Designing a minibinder against a RusA family endodeoxyribonuclease

This site posed a problem of mixed chemistry. Nonpolar side chains lay among arginines and aspartates, across helices, strands and loops, so a binder had to cover oily surface without stranding charged groups away from water. The target was a RusA family crossover junction endodeoxyribonuclease from Phenylobacterium sp., and the binder had 87 residues. Nothing was assayed: all structures and effects on binding were model predictions.

Target sequence: MIILPYPPSVNRNLRTVGGRPILSAPYRAWRTEAEAAIKAQGAQPIAGRYDLTIWATAPDKRRRDLDNLIKPISDALVRAGVVVDDSLMRALSIRWTEKIQPGGRVVLKVEESA

Starting binder: MEELEMKFNASRAEFHRLARRVLRLFRREANDPDSHFTIRFRFDGDDGRMIVIIERAGGLEEDYRAIRRLFRRYGKRVYPIPSRLRP

Predicted complex (target, then binder):
Amino acid sequence: MIILPYPPSVNRNLRTVGGRPILSAPYRAWRTEAEAAIKAQGAQPIAGRYDLTIWATAPDKRRRDLDNLIKPISDALVRAGVVVDDSLMRALSIRWTEKIQPGGRVVLKVEESA
Amino acid sequence: MEELEMKFNASRAEFHRLARRVLRLFRREANDPDSHFTIRFRFDGDDGRMIVIIERAGGLEEDYRAIRRLFRRYGKRVYPIPSRLRP
């Protein structure tokens, strides 16, 4: 089980500079924090196919799309060296928890595919 | 609780894109804490198939039609027909 801070909004993660999108400062900060948290929690590297389970606790009652969590979390797992590439994902399970808490959070389970 | 399982001839490269589209299709159910709605996605590399699994109390016939319609817009068909909802 890996606990991460809730990622910033996807719509606020990208800005356009010179006709190309770039990552926003909040997203870059989150990504650095998420990578460090994954490493600190001792996640073991998986070389092959993997299964990902995501439990999201929303930071508030605003409408939010669960699909927007997939890319930030996948990027963090790749950057932390837990998985090689998100193309190796065999299975994805993602749901909201029943809780809302200030700041939110995300709990992950990453397992080697059987 | 009832479970719907659907298989599609979707490639691994399409897995994340199609999973995101299905999640958006069920946004209301996913955001309702009382719905007991669960959705899972799997890619079966041995068969080259994308699998969508929904579990909830009822309404799976509407779910089947909605997911089938969505995947048909991307040129994908249900294959084989889920045993739970066989015609």

Each variant was made from, and compared with, the best design so far, called the parent sequence. All substitutions were in the binder.

Variant 1. F8R/R27A changed a strand phenylalanine and a loop arginine. The starting binder had no reliable placement on the target, so neither had assignable contacts. Predicted affinity fell. The variant also lacked a dependable pose, leaving the loss unexplained.

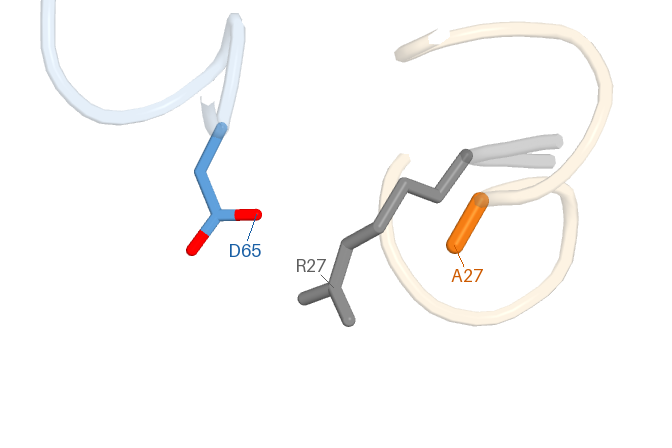
R27A near target Asp65, with the old side chain gray, the new one orange and target residues blue. The close-ups each come from a single predicted structure, whose polar contacts are dashed; some don't hold up in repeat predictions, and the text doesn't count them.

Variant 2. F43Y added a hydroxyl to a ring in the binder's second strand, whose partners were likewise unknown. Predicted affinity stayed about level. Docking remained uncertain, and the starting design was retained.

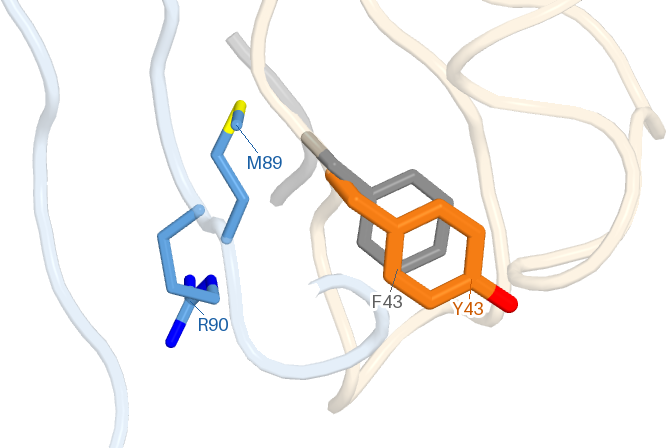
F43Y beside target Met89 and Arg90.

Variant 3. R28D/I81V reversed one loop charge and shortened another loop side chain, both without established contacts. Predicted affinity rose sharply, and this became the parent sequence. The binder now had a defined pose, yet neither new residue touched the target consistently. Reduced positive charge may have suited the arginine-rich site, but the contacts did not explain the gain, and neither substitution was tested alone.

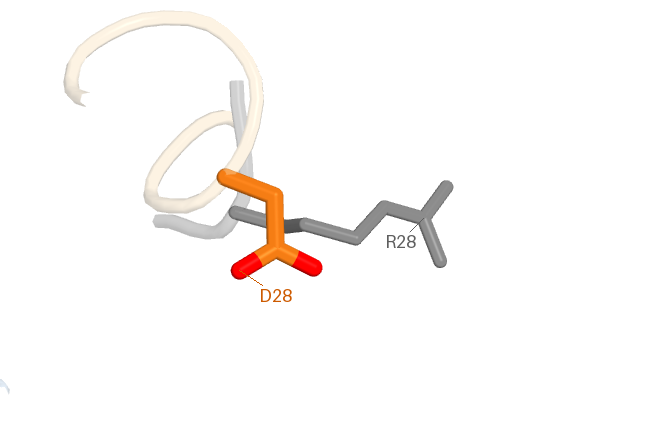
R28D, with no target residue near enough to be drawn.

Variant 4. L23F/F43E replaced a helix leucine resting against target Asp67 and Ile94, and a phenylalanine whose backbone hydrogen-bonded to that of target Arg90. Predicted affinity fell steeply. The pose became unreliable. A larger ring might have crowded the interface, or glutamate might have destabilized the strand.

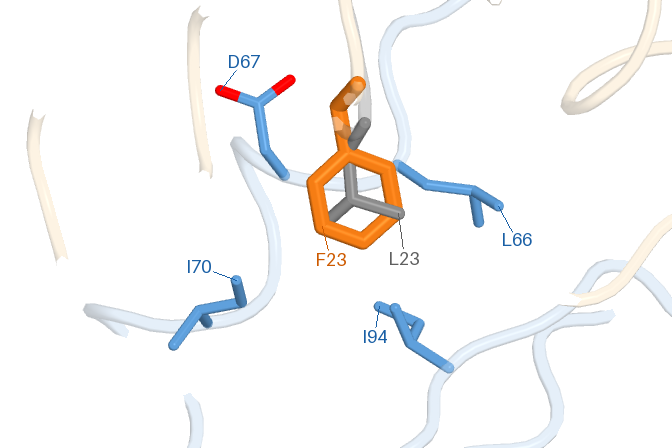
L23F among target Leu66, Asp67, Ile70 and Ile94.

Variant 5. T38F/R40T altered strand residues lying against target Arg95 and Ser93, respectively. Predicted affinity was essentially unchanged. Binder Phe38 spread across target Ser93, Ile94 and Arg95, and binder Thr40 hydrogen-bonded to Ser93. These additions brought no net benefit, and the parent sequence stayed.

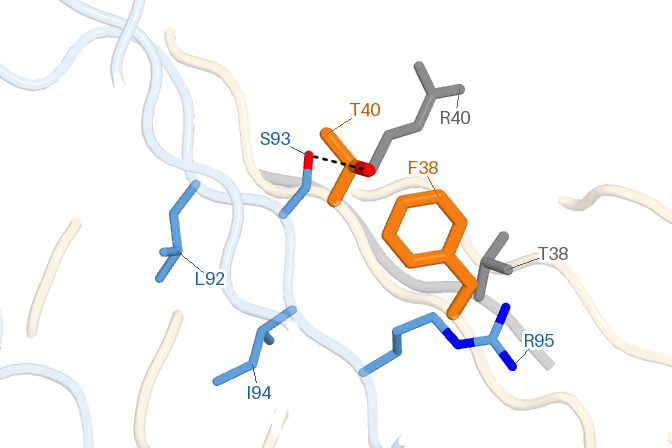
T38F/R40T along target Leu92, Ser93, Ile94 and Arg95.

Variant 6. F15Y/R42E changed a helix ring that grazed target Met89 and Arg90, and a strand arginine that leaned on target Ala91. Predicted affinity was lower. Binder Tyr15 made no lasting contact, Glu42 only brushed the target, and Arg12 lost its hydrogen bond to the backbone of target Met89. The pair apparently loosened this end of the interface.

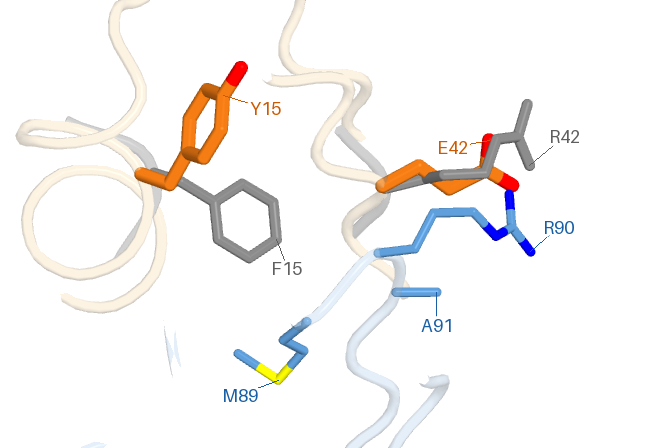
F15Y/R42E near target Met89, Arg90 and Ala91.

Variant 7. R24S/G45E removed a helix arginine that formed salt bridges with target Asp65 and Asp67, and a loop glycine just within reach of target Arg49. A large fall in predicted affinity followed. No trustworthy pose remained. Losing the charge pairing was a plausible cause, although replacing glycine could also have strained the loop.

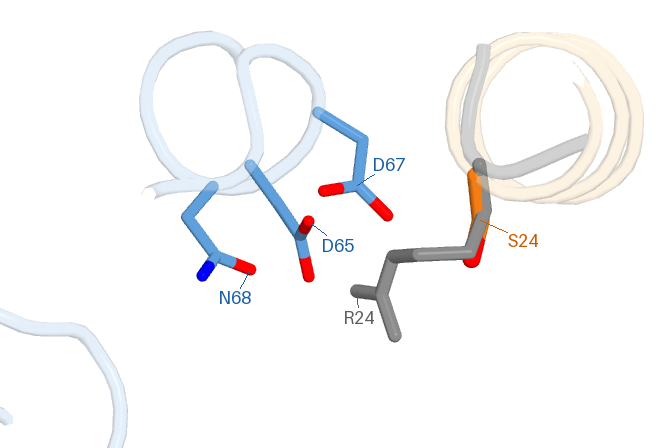
R24S opposite target Asp65, Asp67 and Asn68.

Variant 8. R12S/R24Y replaced the same Arg24, along with binder Arg12, which hydrogen-bonded to the backbone of target Ser87 and Met89 despite the nearby positive charge of target Arg49. Predicted affinity was much lower. Binder Ser12 scarcely reached the target, while Tyr24 lay against target Asp65 without a salt bridge. Binder Arg27 also lost its bridge to Asp65. Together with variant 7, this suggested that the aspartates favored a positive partner at position 24, though neither variant isolated it.

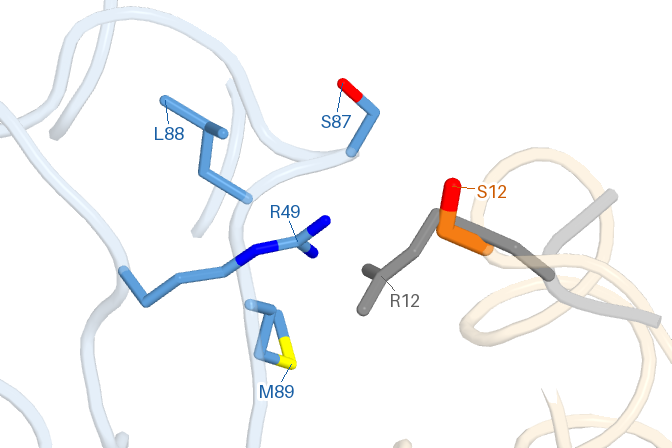
R12S near target Arg49, Ser87, Leu88 and Met89.

Variant 9. N31P replaced a loop asparagine that hydrogen-bonded to target Trp96. Predicted affinity rose, making this the parent sequence. The proline nestled against target Ala58, Trp96 and Ile100, and binder Leu23 gained contact with target Ile70, although binder Arg12 lost its backbone-directed hydrogen bonds. Proline probably helped by stiffening the loop while presenting a compact nonpolar ring to the tryptophan.

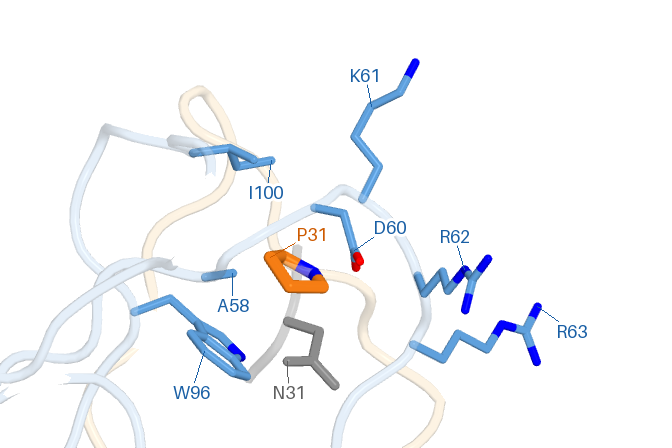
N31P near target Ala58, Arg62, Trp96 and Ile100, with the old binder overlaid on the new pose.

Variant 10. P33G/F37P changed a loop proline touching target Glu98 and Ile100, and a phenylalanine set against target Leu66 and Trp96. Predicted affinity was higher, and both substitutions were carried forward. Binder Gly33 formed a main-chain hydrogen bond with target Thr97, Pro37 only skimmed target Ile94, and Pro31 shifted toward target Lys61 and Arg62. Relocating the rigid residue may have let the loop fit more closely, outweighing the lost aromatic contacts, but credit belonged to the pair.

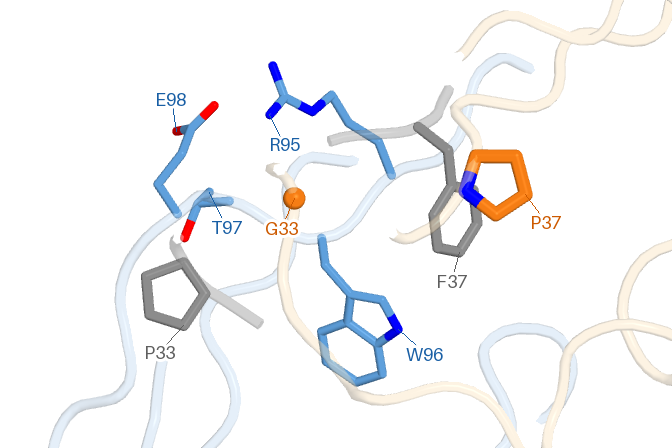
P33G/F37P beside target Arg95, Trp96, Thr97 and Glu98, with the old binder overlaid on the new pose.

Variant 11. I39F enlarged a strand residue whose backbone paired with target Ile94. Predicted affinity hardly moved, and the substitution was not kept. Phenylalanine preserved that hydrogen bond, as expected for an interaction made by the main chain.

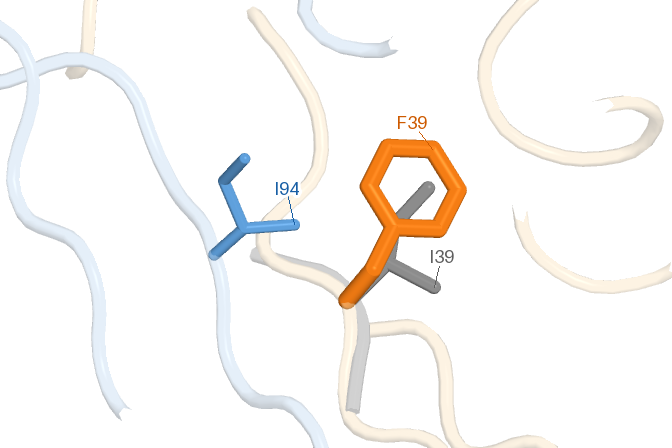
I39F beside target Ile94.

Variant 12. D34P/V78I replaced a loop aspartate near the like charge of target Glu98, and a valine with no persistent target contact. Predicted affinity remained similar, leaving the parent sequence in place. Proline removed the charge opposition, but binder Gly33 lost its bond to target Thr97, so the effects may have cancelled. Binder Ile78 made no lasting contact.

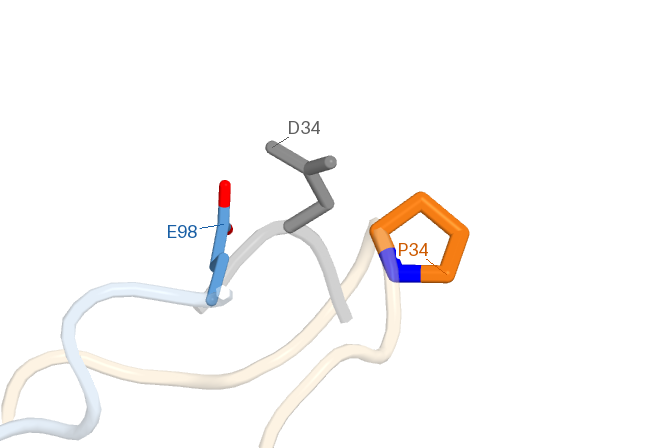
D34P beside target Glu98.

Variant 13. P31Q exchanged the proline lodged against target Ala58, Lys61, Arg62 and Trp96 for a flexible amide. Predicted affinity fell. Glutamine still touched Ala58 and Trp96 and hydrogen-bonded to the backbone of target Asp60, Arg62 and Arg64. However, binder Asp28 lost its bond to target Arg63, and binder Arg27 approached that same positive residue. The new bonds apparently could not compensate for a less constrained loop.

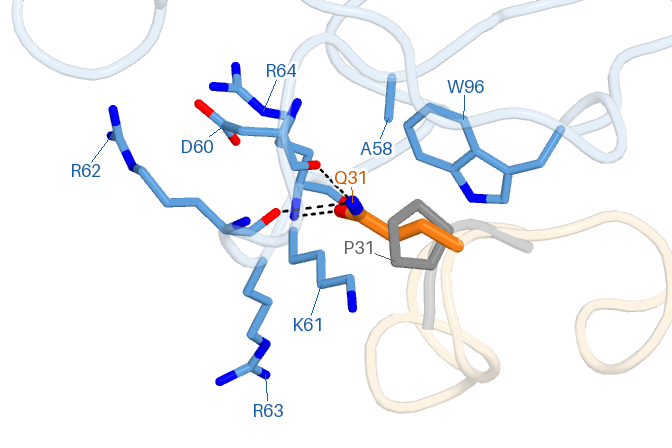
P31Q among target Ala58, the Asp60 to Arg64 loop and Trp96.

Variant 14. R27A, now alone, shortened a loop arginine resting on target Asp65. Predicted affinity was about the same, and the parent sequence stood. Alanine maintained the contact, suggesting that the long charged side chain was dispensable here, even though binder Arg20 lost its salt bridge to target Asp67.

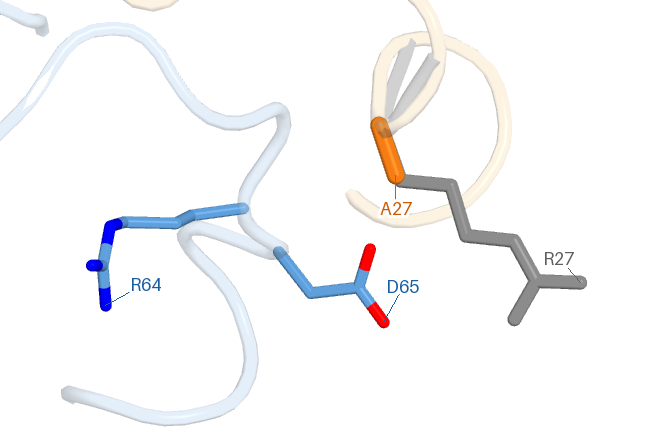
R27A near target Arg64 and Asp65.

Variant 15. A30P/F43Y changed a loop alanine in marginal contact with target Arg63 and Trp96, and the phenylalanine backbone-paired with target Arg90. There was no appreciable change in predicted affinity, and neither substitution was retained. Binder Pro30 settled against Arg63, and Tyr43 kept the strand pairing. Further loop stiffening seemed to offer little.

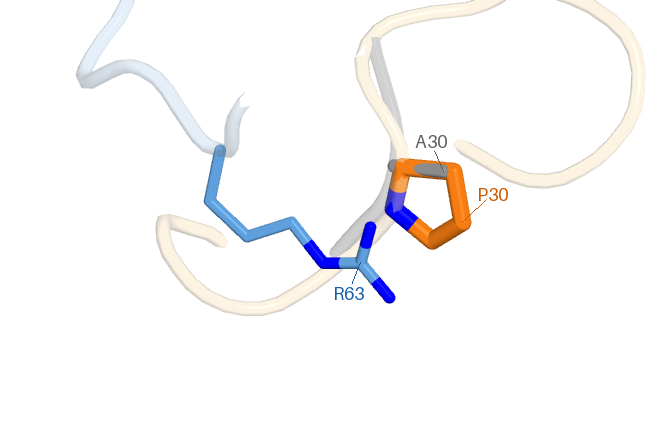
A30P beside target Arg63.

Variant 16. R12A/P31I replaced the arginine lying against target Arg49 and the proline beside target Ala58, Lys61, Arg62 and Trp96. Predicted affinity was lower. Binder Ala12 only grazed target Arg90, while Ile31 contacted target Ala58, Arg63, Arg64 and Trp96. Hydrogen bonds from binder His16 to target Asp86 and binder Gly33 to target Thr97 disappeared. Nonpolar bulk may have been no substitute for proline's shape, though R12A could have contributed.

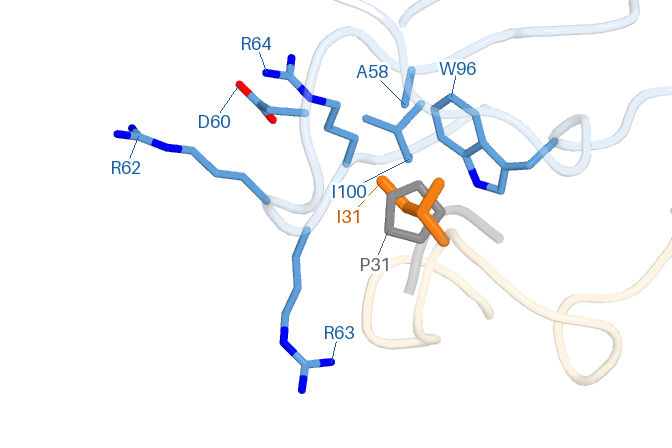
P31I near target Ala58, Arg63, Arg64, Trp96 and Ile100.

The best design overall was variant 10, carrying R28D/N31P/P33G/F37P/I81V. It had a confidently modelled interface and far higher predicted affinity than the start.

Final binder: MEELEMKFNASRAEFHRLARRVLRLFRDEAPDGDSHPTIRFRFDGDDGRMIVIIERAGGLEEDYRAIRRLFRRYGKRVYPVPSRLRP

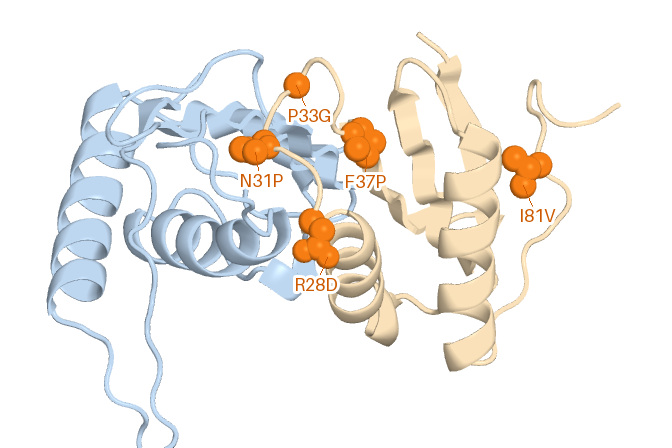
The final complex, with the target pale blue, the binder pale orange and side chains differing from the start as orange spheres.

The predictions favored an interface built from a strand, a helix and a loop. Binder positions 39, 41 and 43 paired through their backbones with target Ile94, Leu92 and Arg90; either isoleucine or phenylalanine served at 39, and either phenylalanine or tyrosine at 43. On the helix, the favored arrangement put leucine at 23 against target Ile70 and Ile94, arginines at 20 and 24 facing target Asp67, and histidine at 16 against target Asp86 and Met89, though none of these was tested alone.

The clearest single preference was proline at binder position 31, against target Trp96. Glycine at 33, reaching target Thr97, was favored together with proline at 37, as was aspartate at 28 together with valine at 81. The predictions argued against flexible amides at 31. Less conclusively, because the evidence came from paired substitutions, they argued against removing arginine at 12 or 24, enlarging Leu23, or placing glutamate at 42, 43 or 45.